Side-chain substitutions in a nanobody designed against shikimate kinase

A surface that mixes exposed hydrocarbon with charged side chains and glycine-rich loops poses a chemical problem: a binder must cover the nonpolar parts without leaving buried polar groups unpaired. The site studied here was such a surface, on shikimate kinase from Eubacteriales. All structures and binding outcomes below were predicted computationally, and none was measured.

Target sequence: MKNIVLIGFMGTGKTTVGRRLALRLGLEFIDTDAEIERVAGKTIQDIFARHGLIRFRSEEALVIKRLSLQGGRVVATGGGAVLDSKNVDSLKKNGVLVRLTAPPEVIVQRVGKRRNRPLLNHGGALLETVQRLMREREEIYGQAADFTVDTGALSKDETVERIVSFLRKDVD

Starting nanobody sequence: QVQLQESGGGLVQPGGSLRLSCAASGSIFLLGYTGWYRQPPGKQREWVATISTEGKAIYADSVKGRFAISRDNAKNTVYLQMNDLKPEDTAVYYCNAQFESTQSWGQGTQVTVSS

Predicted structure:
């Protein structure tokens, strides 16, 4: 059985949906960011601070390559993982890539709630920044994905069942 | 386009204090890690402090207990409070923001600690 790999921008629910999907299917759940920290023995914040972006991307690529040697798991990826085509190639060798997306306004609201901080005014620069980044990444996420689910109007359970329905048609 | 602009540098005596500010043209501080780096005269740029989106701060050993990084989300600004300054803190201080595959640097602000 191939891995089920969740991709997409931050705030689309990859970790939350991934855990529910893994429970629903009786599969192990892996978060690549958590795996990077476990292998590196330090937080992602420390990796960035002390070693920089290039080193973080190297650690991420190594984790992705190792995870792709085996199947049968639900894997949540960081939002930037598929921006490197080598990571996409590795994931596709033994995985079905499911993109989670949401309207930019929903992402802004979710980012604010998780940080336990009041959101800035929606007419502000955060919404515009998110809109721009999502637009820049639209083609890459679209080309990488085997299936896309917009989570903006769906419950977590509805999102999971949409993914399960896709997998039944595409994987037997 | 997100731009970062530092301010608050200057000349200060040993034992003194300065507060650096980094203002962003966009709300990038809510999306990723923000930090301060410095480049002493004739040396490579080195890390000073980083703050996460959740407000967790980490510091280089050389500044721990003397410097404090903080964030004001309403003003889209990150601060570095520098206390008990020493001559070895003399450097150009740069603000940095990282979000996934995006990185931005400010232009730098000079801090000089001298008698």
């Amino acid at each position: 059985m191939k891995n089920i790999v969740l991709i997409g921008f931050m705030g689309t629910g990859k970790t939350t949906v991934g855990r529910r999907l893994a429970l629903r299917l009786g599969l192990e759940f892996i978060d690549t960011d958590a795996e990077i920290e476990r292998v590196a023995g330090k937080t992602i914040q420390d990796i960035f601070a002390r070693h920089g972006l290039i080193r973080f991307r190297s650690e991420e690529a190594l984790v992705i390559k190792r995870l792709s040697l085996q199947g049968g798991r639900v894997v949540a990826t960081g939002g930037g993982a598929v921006l490197d085509s080598k990571n996409v190639d590795s994931l596709k060798k033994n995985g079905v890539l499911v993109r989670l997306t949401a309207p930019p306004e929903v992402i802004v609201q979710r980012v604010g709630k998780r940080r336990n901080r009041p959101l800035l005014n929606h007419g502000g620069a955060l919404l515009e920044t998110v809109q721009r980044l999502m637009r820049e990444r639209e083609e890459i996420y679209g080309q990488a994905a085997d299936f896309t689910v917009d989570t903006g109007a769906l419950s977590k359970d509805e999102t999971v069942e949409r993914i399960v329905s896709f997998l039944r048609k595409d994987v037997d | 386009q997100v731009q970062l602009q530092e301010s608050g540098g200057g000349l200060v005596q040993p034992g003194g204090s300065l507060r650096l500010s980094c203002a962003a043209s966009g709300s990038i501080f809510l999306l990723g890690y923000t930090g301060w780096y410095r480049q002493p005269p004739g040396k490579q740029r080195e890390w000073v402090a980083t703050i996460s989106t959740e407000g967790k701060a980490i510091y280089a050993d050389s500044v721990k207990g003397r410097f404090a990084i903080s964030r004001d989300n309403a003003k889209n600004t990150v601060y570095l409070q520098m206390n008990d300054l020493k001559p070895e803190d003399t450097a150009v201080y740069y603000c940095n923001a990282q979000f996934e595959s995006t990185q931005s640097w400010g232009q730098g602000t000079q801090v000089t600690v001298s008698s």

Residues are numbered sequentially along each chain, without an antibody numbering scheme. Each trial altered the best design so far, called the reference, and was compared with it.

The first trial, L31W, replaced a CDR1 leucine that lay against target residues M10, V111, L126 and V130. The variant was a far poorer predicted binder. It could not be placed reliably on the target, perhaps because the indole was too bulky for this hydrophobic patch.

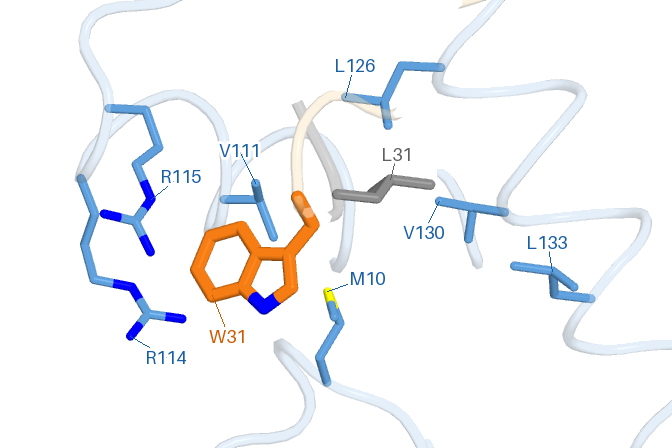
L31W, with the old side chain in gray, the new one in orange and target residues including M10, V111, L126 and V130 in blue. The close-ups each come from a single predicted structure, whose polar contacts are dashed; the text goes by what most predictions agree on, which may be fewer bonds.

In CDR3, Q98F exchanged a glutamine that rested on target F48. This gave a better predicted binder, which became the reference. The phenylalanine reached target L53 and F56 as well as F48, and probably suited this nonpolar cluster better than an amide. Nearby, binder E100 gained a hydrogen bond to the backbone of target M10.

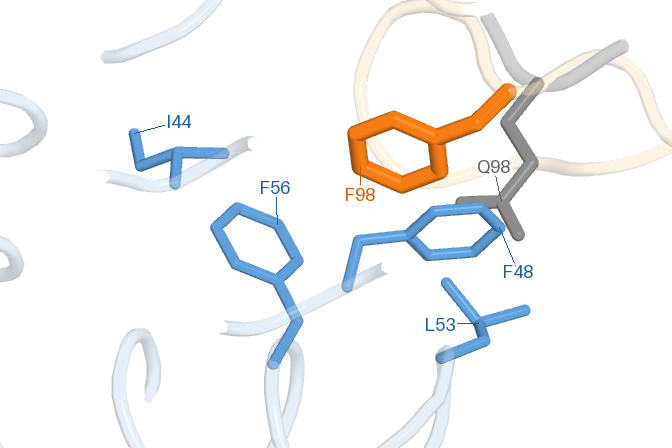
Q98F with target I44, F48, L53 and F56.

E100A shortened that CDR3 glutamate, which also contacted target G79 and formed a salt bridge with target R137. Predicted binding was far poorer, and no dependable pose emerged. Alanine can supply neither the charge nor the side-chain hydrogen bond, suggesting that the carboxylate anchored the loop.

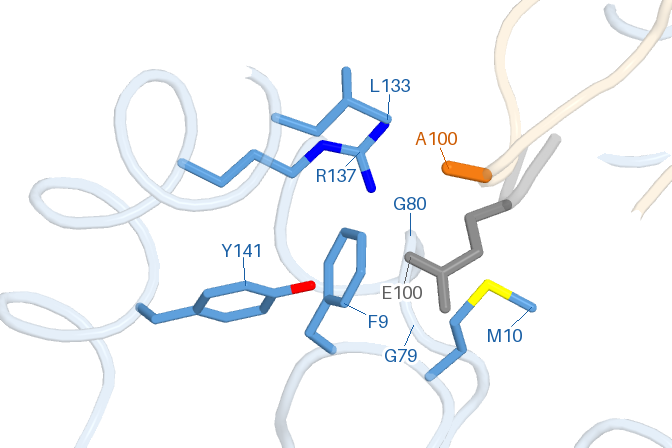
E100A with target M10, G79, G80 and R137.

S52T added a methyl group to a CDR2 serine that only grazed target Q45. The result was a much poorer predicted binder whose placement was uncertain. So slight a contact did not explain the loss, although branching near the backbone may have disturbed the loop.

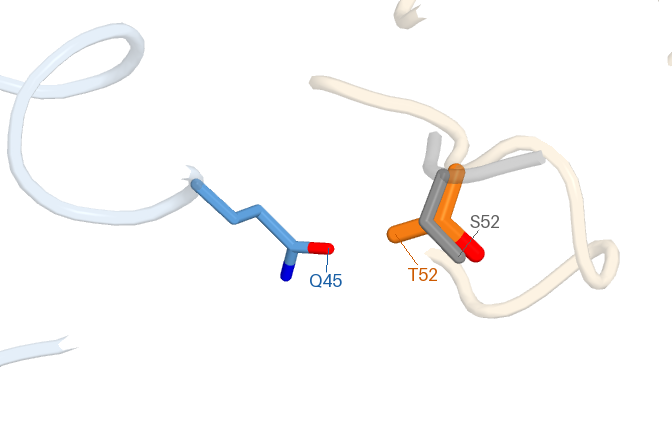
S52T beside target Q45.

E100D removed one methylene from the glutamate that bridged target R137 and the M10 backbone. The variant was a far poorer predicted binder. Yet aspartate kept both interactions and added hydrogen bonds with target G79, G80 and R137. The contacts did not account for the outcome; possibly the shorter side chain reached its partners only by straining CDR3.

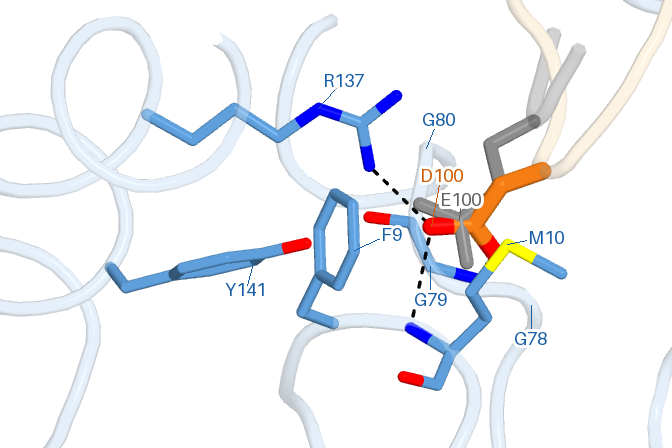
E100D among target M10, G79, G80 and R137.

L30Q placed an amide in CDR1 where leucine had leaned on target L119. It produced a poorer predicted binder. The glutamine touched target L119 and L120 and formed hydrogen bonds with L120 and R115, but binder T53 lost its own bond to R115. The new bonds may not have repaid the cost of removing water from the amide.

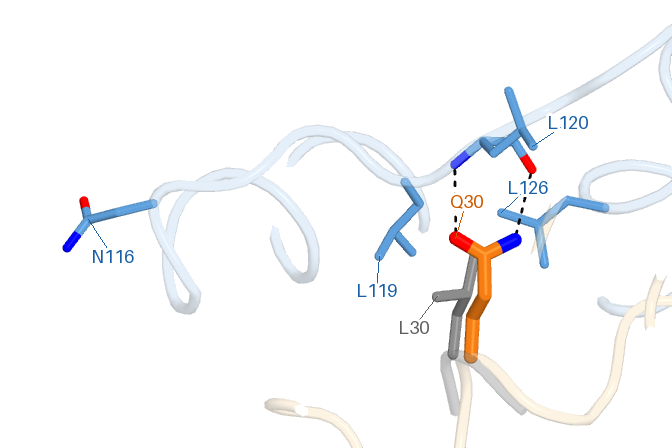
L30Q near target N116, L119, L120 and L126.

I58V trimmed a CDR2 isoleucine that lay across target Q45 and D46. This made the nanobody a much poorer predicted binder. Valine only brushed those residues and target R50, so the extra carbon of isoleucine was probably needed for close packing.

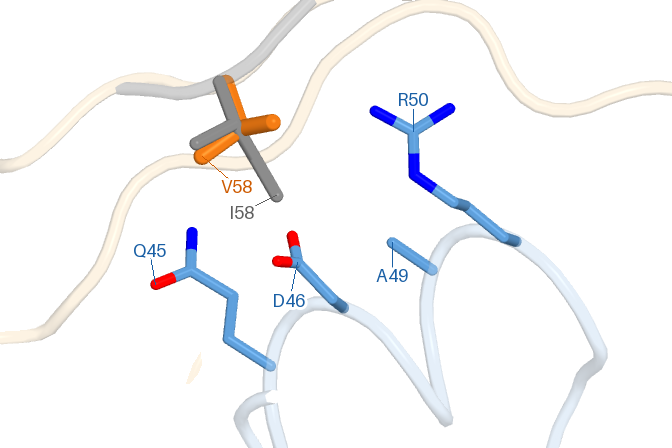
I58V with target Q45, D46, A49 and R50.

S27A removed the hydroxyl from a CDR1 serine in contact with target L126. A better predicted binder resulted, and S27A joined Q98F in the reference. Alanine sat against target A125 and L126, while its backbone formed a hydrogen bond with target T129. A small nonpolar group plausibly let the loop settle against this helix.

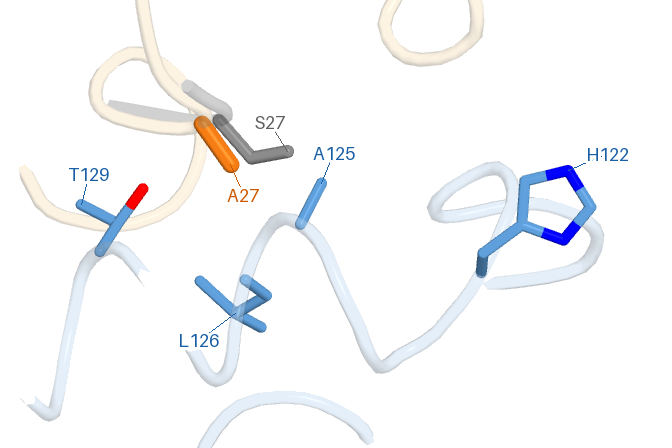
S27A beside target H122, A125, L126 and T129.

L31Y introduced a phenol where leucine met target M10, V111, L126 and V130. It yielded a far poorer predicted binder, with no reliable binding mode. As with tryptophan, the ring may have been too large or rigid for the space.

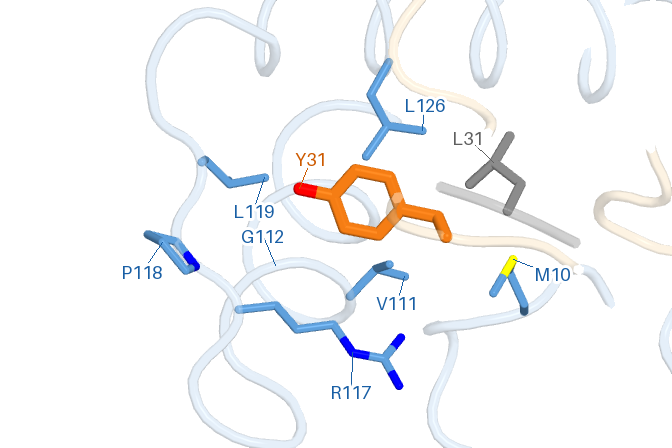
L31Y with target M10, V111, L119 and L126.

L31W was then repeated on the reference carrying S27A/Q98F, in which the leucine had the same partners. Again the variant was a far poorer predicted binder. This time a pose was obtained, with tryptophan keeping those partners and adding target I107. However, binder A27 lost its bond to target T129 and binder F99 left target F9, suggesting that the indole fitted only by displacing its neighbours.

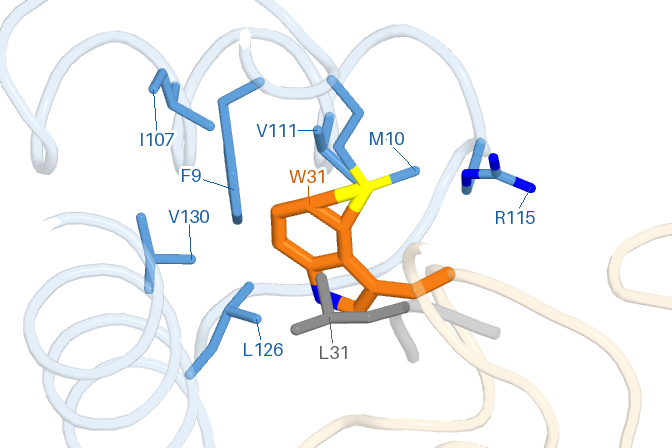
L31W among target F9, M10, I107, V111, L126 and V130.

S52D put a carboxylate on the serine that skimmed target Q45. Predicted binding was essentially unchanged, and the reference was retained. Aspartate likewise made only marginal contact with Q45. Its tolerance suggested that the earlier difficulty with threonine lay in branching rather than in size.

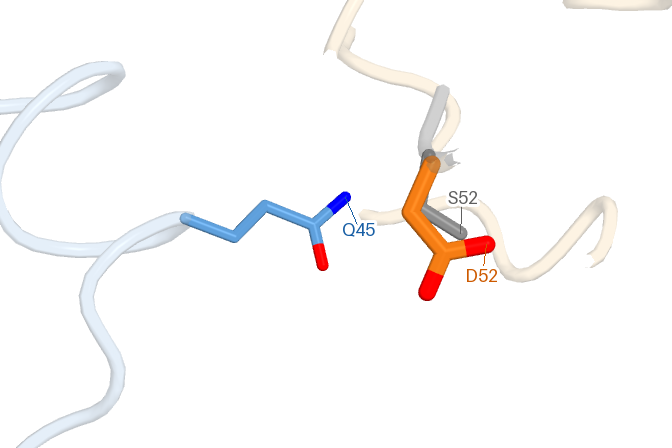
S52D beside target Q45.

Y33F deleted the hydroxyl of a CDR1 tyrosine resting on target I44 and Q45. The variant was a better predicted binder and became the reference. The ring kept both contacts, and binder Q103 came to touch target F48. The gain may have reflected that adjustment, or the removal of a polar group that was costly to bury.

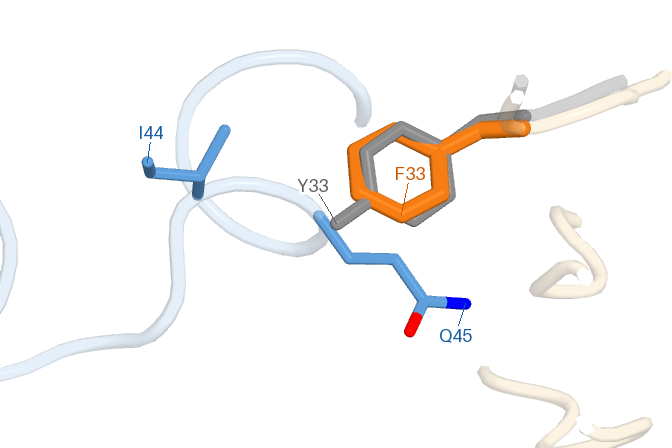
Y33F with target I44 and Q45.

E100W put an indole in place of the glutamate paired with target R137 and the M10 backbone. A far poorer predicted binder resulted. Tryptophan found hydrophobic partners in target F9, M10, I107, V130 and L133, but the salt bridge and the bond to M10 disappeared, and the nanobody shifted. Extra nonpolar contact apparently could not replace a well-positioned carboxylate.

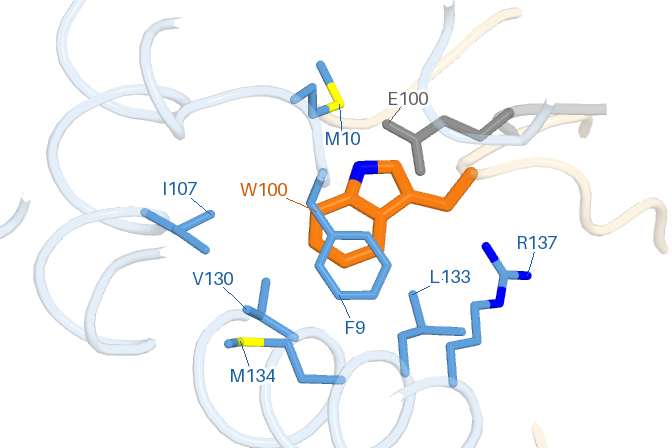
E100W among target F9, M10, I107, V130, L133 and R137.

S101K replaced a CDR3 serine that touched target G80 and formed hydrogen bonds with target E60 and, through its backbone, R57. The substitution gave a much poorer predicted binder. Lysine formed a salt bridge with E60 and lay along target F56 and R57, but both original hydrogen bonds were gone. The position seemed to suit a compact polar group better than a long charged one.

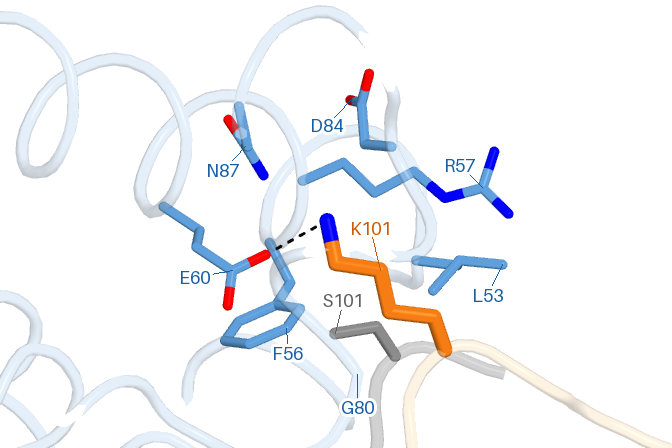
S101K with target F56, R57, E60 and G80.

T102V swapped a hydroxyl for a methyl on a CDR3 threonine in light contact with target L53, R57, L83 and R137. Predicted binding was poorer. Valine grazed only L83 and R137, and binder L31 lost contact with target V130. These changes explained little, though a hydroxyl may be more compatible with the nearby arginines.

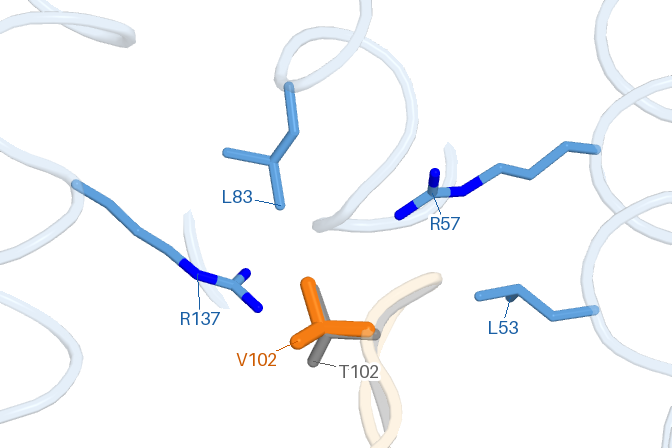
T102V near target L53, R57, L83 and R137.

The best design overall carried S27A/Y33F/Q98F. It was a far better predicted binder than the starting nanobody, and its interface was modelled with confidence.

Final sequence: QVQLQESGGGLVQPGGSLRLSCAASGAIFLLGFTGWYRQPPGKQREWVATISTEGKAIYADSVKGRFAISRDNAKNTVYLQMNDLKPEDTAVYYCNAFFESTQSWGQGTQVTVSS

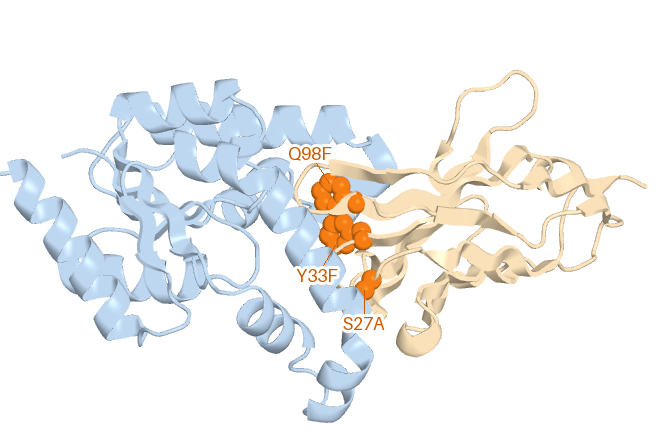
The final complex, with the target in pale blue, the binder in pale orange and the S27A/Y33F/Q98F side chains as orange spheres.

Against this target, the predictions favored nonpolar binder side chains of closely matched size: alanine at 27 against target A125 and L126, leucine at 31 among M10, V111, L126 and V130, and phenylalanines at 33 on I44 and Q45 and at 98 on F48, L53 and F56. They also favored keeping binder L30 and I58, while binder W47 and F99 contributed packing but were never varied. In CDR3 they favored glutamate at 100 for target R137 and the M10 backbone, serine at 101 for target E60 and R57, and threonine over valine at 102. They disfavored large aromatics at 31, threonine at 52, shortening at 58, lysine at 101 and every tested replacement of E100, even where a substitution added contacts.